# Substitutions in a nanobody against a Methylobacterium DUF930 protein

Target, a DUF930 domain-containing protein from an unclassified Methylobacterium: MEQRCDARAGGEVSRQHPGLQADKVIAYALADPQEHGTEVVAPGAVVRSRGRWFRLSFRCRTTPDGLGIVAFEHTLGPEIRGWDMSKLYRGD

Starting nanobody (VHH): QVQLVESGGGLVQAGGSLRLSCAASGSILSTSLVGWYRQAPGKQRELVAAITSRRRTFYADSVKGRFTLSRDNAKNTVYLQMNSLKPEDTAVYYCNVPGSADYWGQGTQVTVSS

Here is the predicted structure of the unmutated complex.
């Protein structure tokens, strides 16, 4: 469930935000995601594009088996400054 | 509304130790990334250390091996243990919980005398 939601988030960011090519999403980077039934709410996610990291929040609802995505919403936030996200999340 | 309260600062001789605490109402510290920053007079605020909710840590090169972060989830508190303190560590230290509102504490003064 979480892995499918993370992959969708990366695809949606790249598709909806020209100039971004998302290659990594970390749903728990700034705050833990919350799971409620088949819904994942990630208020403190981040997304990497071309070595730059941006704040991301998303909501993702799956089918009961977790194999499909029924609804997806996201908000792209500002670029993260003052932190070295690559050092914090090396290999994630 | 989240309020962050730093404590544990003070005056200490070079080579000494202090433990700073960051406390918050509610469970925000146990579920969020927590960062410690410091700012000396006339300088920009700099990141000193950070700990994620999954206990991954980052330390600035200037403090590696001397400072240690830890969490006490039962007390909803994050600690910064500062050993082998140097005069250049003198600063106001702030804890921070990044989010849409970017929560900050009031700061605690650390003064290291030679």
């Amino acid at each position: 469930m979480e892995q499918r939601c993370d992959a969708r988030a990366g695809g949606e960011v790249s598709r909806q935000h020209p100039g971004l090519q998302a290659d990594k999403v970390i749903a728990y980077a700034l705050a833990d995601p919350q799971e409620h039934g088949t819904e994942v709410v990630a208020p403190g996610a981040v997304v990497r594009s071309r070595g730059r990291w941006f704040r991301l929040s998303f909501r993702c609802r799956t089918t009961p088996d977790g194999l499909g995505i029924v609804a997806f919403e996201h908000t792209l936030g500002p670029e993260i400054r003052g932190w070295d996200m690559s050092k914090l999340y090396r290999g994630d | 509304q989240v309020q962050l309260v730093e404590s544990g600062g003070g005056l200490v001789q070079a080579g000494g130790s202090l433990r700073l605490s960051c406390a918050a109402s509610g469970s925000i510290l146990s579920t969020s990334l927590v960062g410690w920053y410091r700012q000396a007079p006339g300088k920009q605020r700099e990141l000193v250390a950070a700990i994620t909710s999954r206990r991954r840590t980052f330390y600035a090169d200037s403090v590696k091996g001397r400072f240690t972060l830890s969490r006490d989830n039962a007390k909803n508190t994050v600690y910064l243990q500062m050993n082998s303190l140097k005069p250049e560590d003198t600063a106001v230290y702030y804890c921070n919980v990044p989010g849409s509102a970017d929560y900050w504490g009031q700061g605690t003064q650390v003064t290291v005398s030679s």

The site consisted mainly of target loops (Y28 to D32, P43, W83, D84, Y89 and R90), with a helical stretch at S86 to L88 and the strand residues R55 and S57. All structures and outcomes here were computed, and none was measured in an experiment. Numbering runs sequentially along each chain, without an antibody scheme.

At the start, the binder's CDR1 residues T31 and L33 formed backbone hydrogen bonds with target D32 and L30. Binder L33, Y37 and L47 surrounded target W83, while CDR2 reached target Y28, D32, K87 to Y89 and D92, and CDR3 met target R55. Each trial modified the template, meaning the best design up to that point.

## Trial 1: S to L at position 32, L to V at position 33

If tested, this pair of CDR1 substitutions would be expected to come out behind the template. Binder S32 had grazed target L30 and A31, and binder L33 had lain against target L30 and W83. The variant could not be placed reliably. Shortening L33 may have weakened a hydrophobic contact, but either substitution could have been responsible.

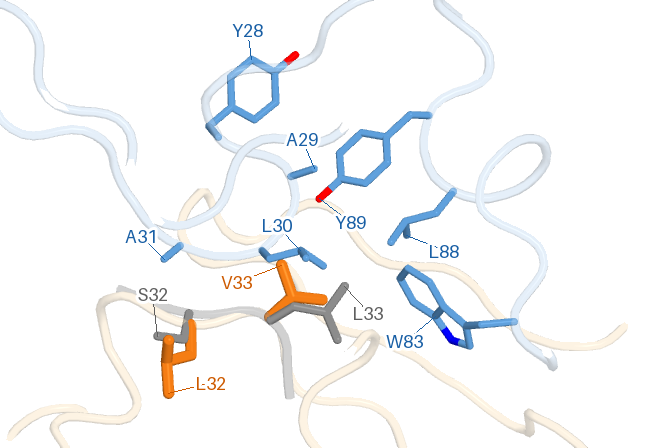
Positions 32 (S to L) and 33 (L to V) near target L30, A31 and W83, with old side chains gray, new ones orange and target residues blue. Only one of the repeated predictions is pictured each time, with dashes for its possible hydrogen bonds; a bond that most other predictions lack is treated as absent in the text.

## Trial 2: F to A at position 58

The complex with A at this CDR2 position was predicted to be about as tight as the template's. Binder F58 had rested on target K87 and L88, whereas alanine touched W83 and L88. The aromatic ring appeared dispensable in this setting, and the template was kept.

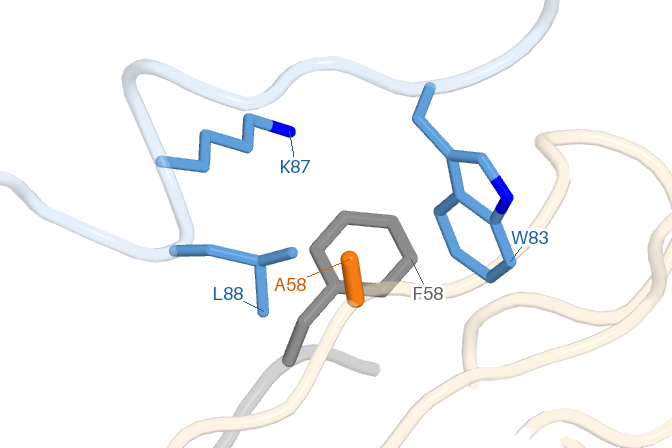
F to A at position 58, beside target W83, K87 and L88.

## Trial 3: T to V at position 57

The valine variant was modelled to engage the target about as strongly as the template did. Binder T57, in CDR2, had only brushed target L88, and valine made no lasting contact. Trading a hydroxyl for a methyl probably mattered little so far out on the rim. The template stayed.

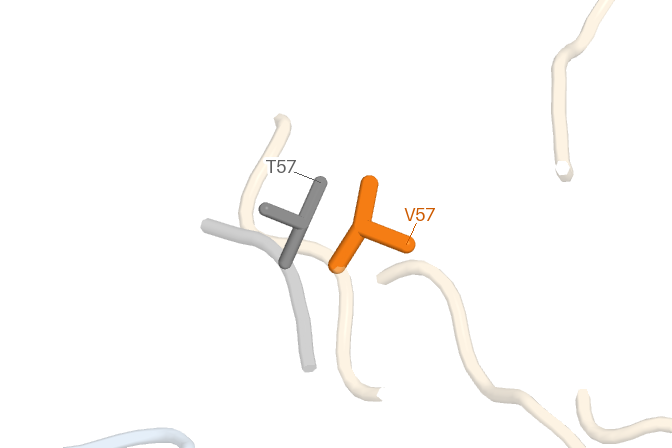
T to V at position 57, with no target residue close enough to be drawn.

## Trial 4: P to E at position 98

In a test, this CDR3 substitution would be expected to fall far behind the template. Binder P98 had made light contact with target L30, R55 and W83, and the glutamate variant had no dependable binding geometry. Despite the nearby arginine, a charge may have been costly beside two hydrophobic residues, or the loop may have needed proline's rigidity.

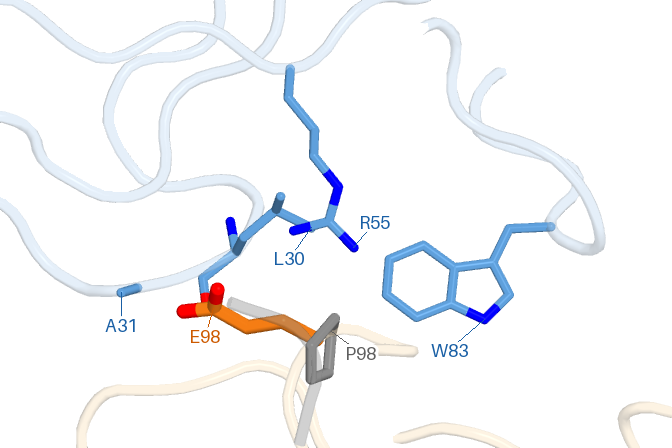
P to E at position 98, with the variant laid onto the earlier design's pose near target L30, R55 and W83.

## Trial 5: S to A at position 32, G to W at position 99

The complex carrying both substitutions was predicted to hold about as tightly as the template's. Binder A32 skimmed target L30 and A31, much as serine had. In CDR3, binder W99 leaned on those same residues, replacing glycine's backbone hydrogen bond to target R55. The gain and loss may have cancelled, and neither substitution was retained.

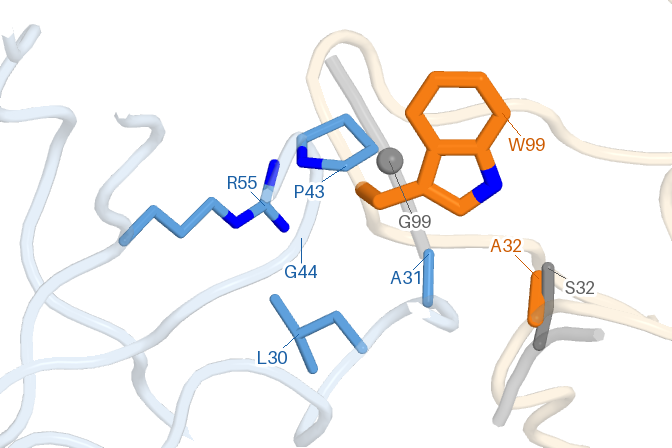
Positions 32 (S to A) and 99 (G to W), with target L30, A31, P43 and R55.

## Trial 6: P to V at position 98

The valine variant was predicted to engage the target less strongly than the template did. Proline's light contacts with target L30, R55 and W83 again gave way to an uncertain placement. Since an uncharged residue also fared poorly, proline's restraint of the CDR3 backbone was a plausible explanation for both results.

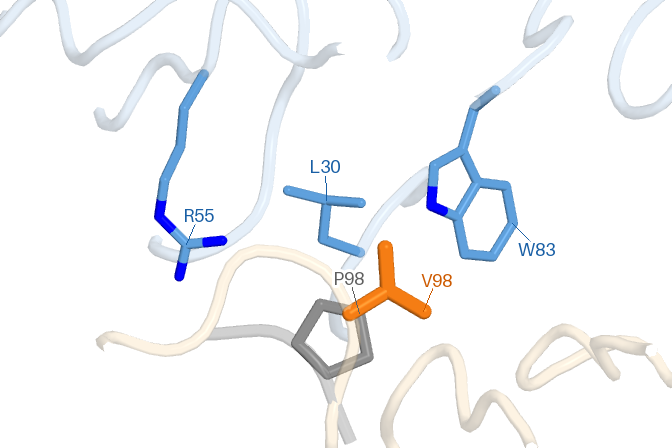
P to V at position 98, near target L30, R55 and W83.

## Trial 7: D to G at position 102

If tested, this CDR3 substitution should come out level with the template, according to the prediction. Binder D102 had been in marginal contact with target R55. Glycine lost that contact, and the backbone hydrogen bond from binder G99 to R55 disappeared too. Neither seemed to contribute much at this stage, and the template was unchanged.

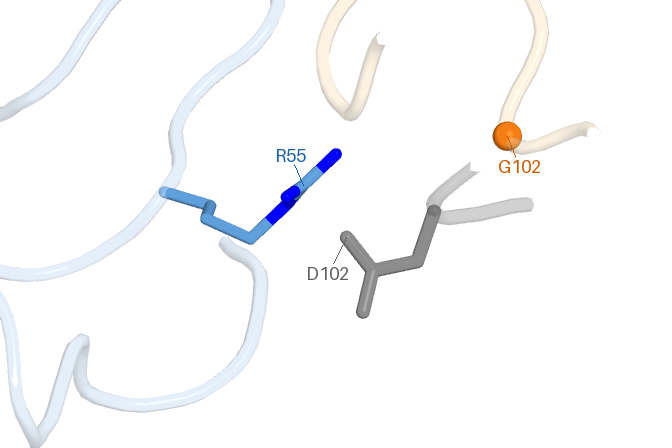
D to G at position 102, beside target R55.

## Trial 8: S to H at position 32

The complex with histidine here was predicted to be tighter than the template's. Where serine had only grazed target L30 and A31, the binder's imidazole ring settled against A31. Binder R56 also gained contact with target Y89. A flat ring may have covered the small alanine better and steadied the neighboring loops. This variant became the template.

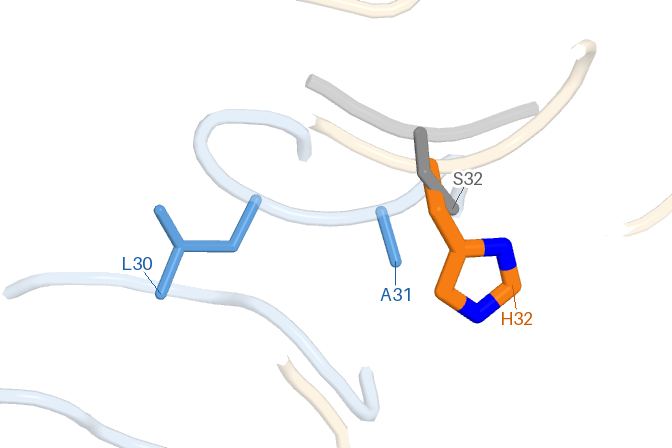
S to H at position 32, beside target L30 and A31.

## Trial 9: S to R at position 30, S to Y at position 53

This double variant was modelled to engage the target less strongly than the template did. Binder S30 had brushed target D32, but arginine formed no stable contact. In CDR2, binder Y53 touched target Y28, A31 and D32 and hydrogen-bonded to the Y28 backbone. However, serine's hydrogen bond to D32 was lost, as was the contact between binder R54 and target Y28. The bulky ring may have displaced more useful interactions, although its effect was not isolated.

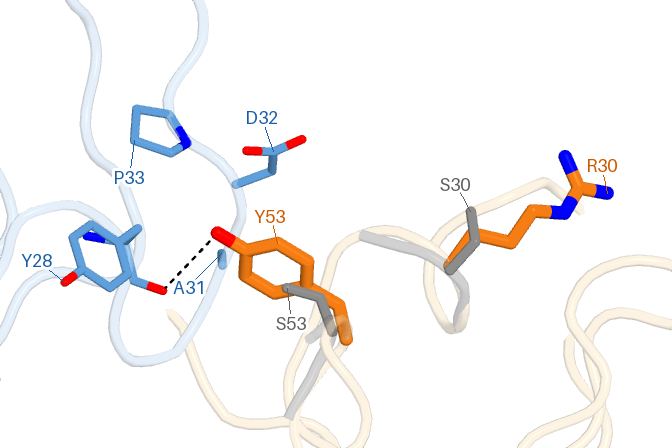
Positions 30 (S to R) and 53 (S to Y), with target Y28, A31, D32 and P33.

## Trial 10: F to L at position 58, G to D at position 99

In a test, this pair would be expected to come out ahead of the template. Binder F58 now lay against target W83 and D84, and leucine kept both contacts. Binder G99 had only skimmed target R55, whereas D99 bonded to it through its backbone. Leucine may have fitted more comfortably, and an acid suited the arginine's positive charge, but the credit could not be divided. Both substitutions entered the template.

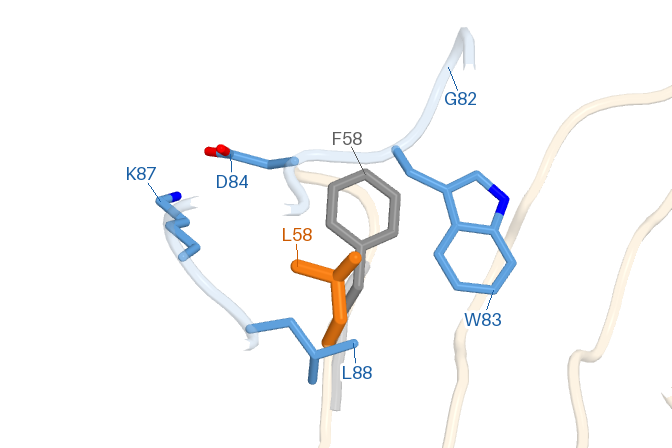
F to L at position 58, with target W83, D84, K87 and L88.

## Trial 11: H to G at position 32

The glycine variant's complex was predicted to be far looser than the template's. Histidine's contact with target A31 was reduced to a faint touch on L30, and the nanobody moved. Binder T31 lost its packing against target D32, while binder Y37 and L47 lost their interactions with target W83. New contacts with target G82, L88 and Y89 did not compensate. Removing the ring and making the backbone more flexible may both have unsettled CDR1.

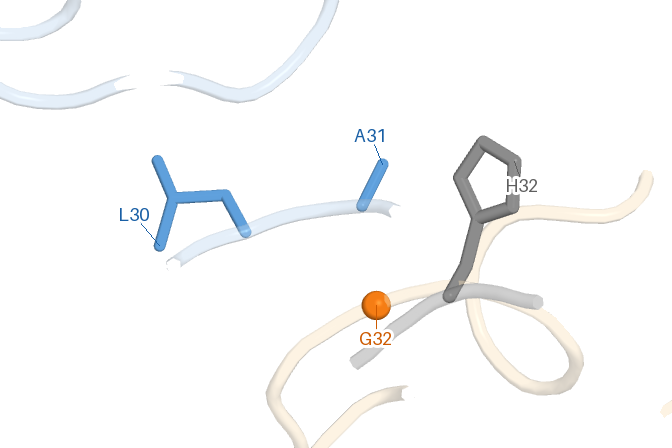
H to G at position 32, near target L30 and A31.

## Trial 12: L to I at position 33, A to P at position 50

This variant was predicted to engage the target less strongly than the template did. Binder I33 preserved leucine's interactions with target L30 and W83. In CDR2, binder P50 added target L88 to alanine's contact with W83, and binder P98 switched from target L30 to W83. These contacts did not explain the decline, though proline may have strained the binder's backbone.

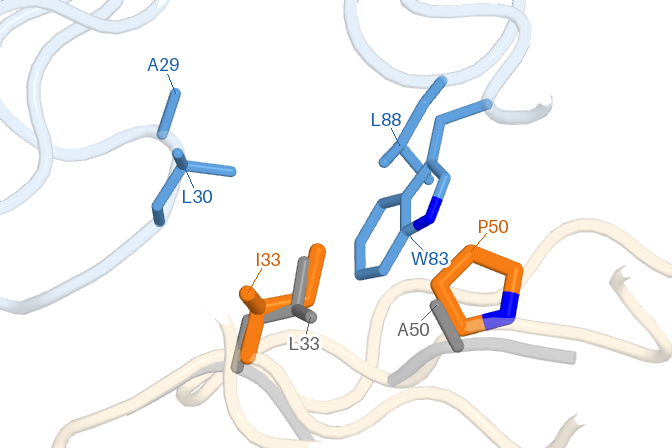
Positions 33 (L to I) and 50 (A to P), with target L30, W83 and L88.

## Trial 13: R to I at position 56, S to E at position 100

If tested, these substitutions would be expected to trail the template. Binder R56, in CDR2, had hydrogen-bonded to the target's L88 backbone, lain against Y89 and formed a salt bridge with D92. Isoleucine offered only nonpolar contact with L88. In CDR3, binder E100 touched target P43 more fully than serine had, while binder Y37 lost its bond to target W83. Losing arginine's polar interactions was a plausible cause.

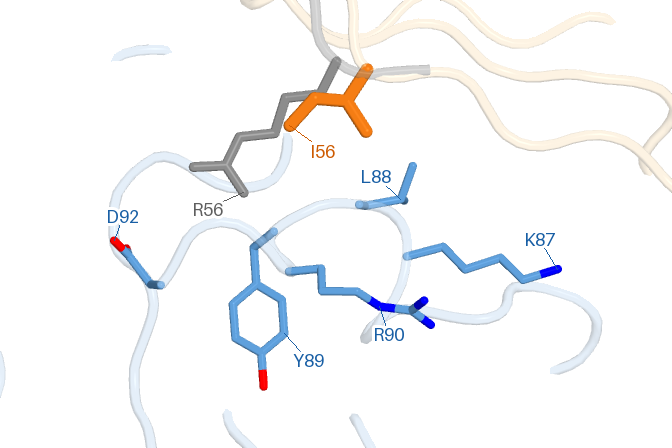
R to I at position 56, with target L88, Y89, R90 and D92.

## Trial 14: L to A at position 58

The complex with alanine here was predicted to be less tight than the template's. Binder L58 had covered target W83 and D84, while alanine touched L88 instead. A new salt bridge between binder D61 and target K87 did not make up the difference. Alanine had matched phenylalanine in an earlier template, so the advantage seemed to depend on leucine's shape or its surroundings more than on size.

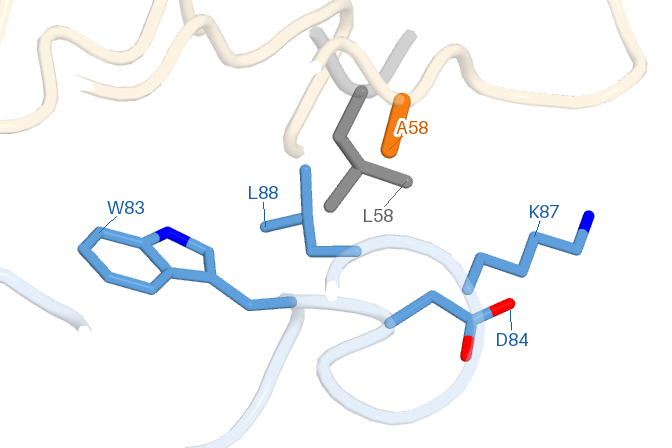
L to A at position 58, with target W83, D84, K87 and L88.

## Trial 15: H to S at position 32, D to E at position 102

This variant was modelled to engage the target far less strongly than the template did. Serine exchanged histidine's firm contact with target A31 for light touches on L30 and A31. Binder D102 had by now formed a salt bridge with target R55, which the longer glutamate did not maintain. Binder Y37, R56 and D99 also lost interactions, although binder P98 gained a backbone bond to R55. The result fitted the value of H32, but the acid's length may also have mattered.

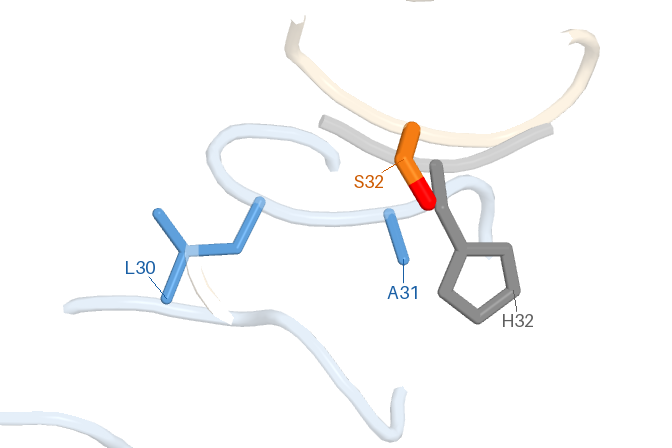
H to S at position 32, beside target L30 and A31.

## Trial 16: R to I at position 56, S to P at position 100

In a test, this pair would be expected to finish behind the template. Binder I56 touched target Y28, giving up arginine's interactions with L88, Y89 and D92. Binder P100, like serine, only grazed target R55. Elsewhere, binder R54 gained a salt bridge with target D32, while binder T31 and P98 lost packing against target D32 and L30. Both variants containing I56 had now declined, which implicated the loss of arginine without isolating it.

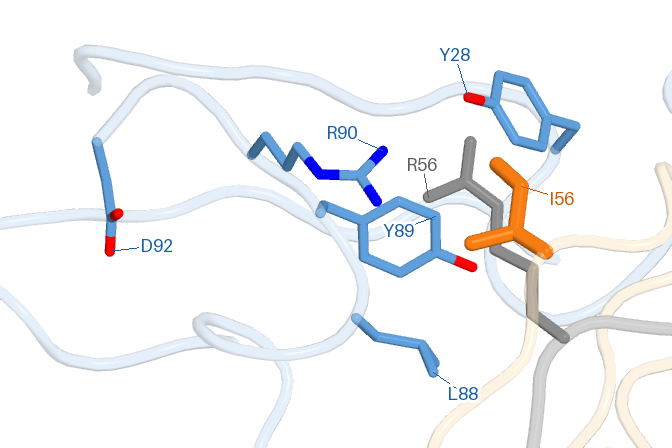
R to I at position 56, with target Y28, L88, Y89 and D92.

## Trial 17: L to F at position 29, R to F at position 54

The complex carrying both phenylalanines was predicted to be tighter than the template's. Binder position 29, in CDR1, had no persistent target contact before or after. In CDR2, binder R54 had rested on target Y28, whereas F54 also reached L88, Y89 and R90. A ring plausibly suited this tyrosine-lined patch, though F29 may have helped indirectly. Binder Y37 lost its bond to target W83, and binder R56 its packing against target Y89. Both substitutions were carried forward.

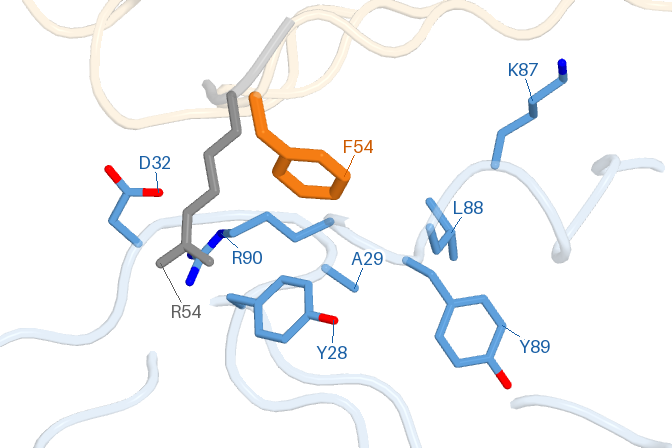
R to F at position 54, with target Y28, L88, Y89 and R90.

## Trial 18: T to W at position 57, D to W at position 99

The double tryptophan variant was predicted to engage the target far less strongly than the template did. Binder W57 lost threonine's faint contact with target K87. Binder W99 lay against target R55, without aspartate's backbone bond to it or contact with P43. The nanobody shifted, breaking the backbone bonds from binder T31 and L33 to target D32 and L30. Tryptophan at 99 had been tolerated earlier, so the cost may have come from losing aspartate, from W57 or from both.

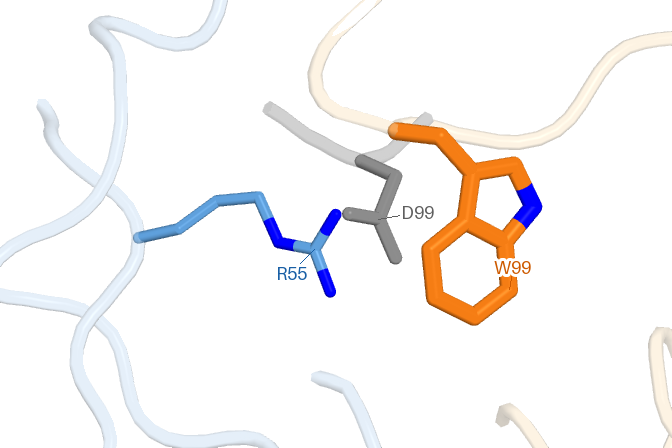
D to W at position 99 beside target R55, with the old binder laid onto the new pose.

## The resulting design

The best design came from trial 17 and carried F29, H32, F54, L58 and D99. It was predicted to bind far better than the starting nanobody, with a confidently modelled interface.

Final sequence: QVQLVESGGGLVQAGGSLRLSCAASGSIFSTHLVGWYRQAPGKQRELVAAITSFRRTLYADSVKGRFTLSRDNAKNTVYLQMNSLKPEDTAVYYCNVPDSADYWGQGTQVTVSS

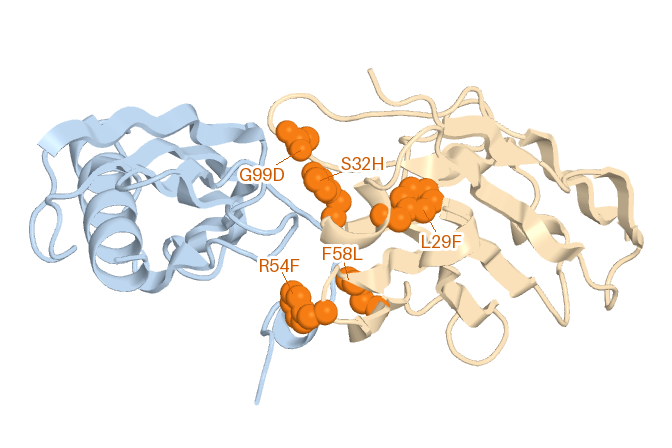
The whole final complex, with the target pale blue, the binder pale orange and side chains that differ from the start as orange spheres.

## What this target wants from a binder

The predictions favored a CDR1 that paired its backbone with target L30 and D32 through binder L33 and T31. Histidine at binder position 32, against target A31, was the best-supported individual gain. Around target W83, they favored leucines at binder positions 33, 47 and 58.

In CDR2, the preferred design had a small hydrogen-bonding residue at 53 for target D32, an aromatic ring at 54 for target Y28 and L88 to R90, and arginine at 56 to reach the target backbone. In CDR3, it had proline at 98 against target L30 and aspartates at 99 and 102 near target R55. Apart from those at 32, 58 and 98, these side-chain preferences rested on combined substitutions or on contacts alone.

The predictions argued against shrinking binder H32 or L58, replacing P98, or trading R56 for isoleucine. They also disfavored variants whose added bulk came with the loss of existing hydrogen bonds, especially the backbone bonds of CDR1.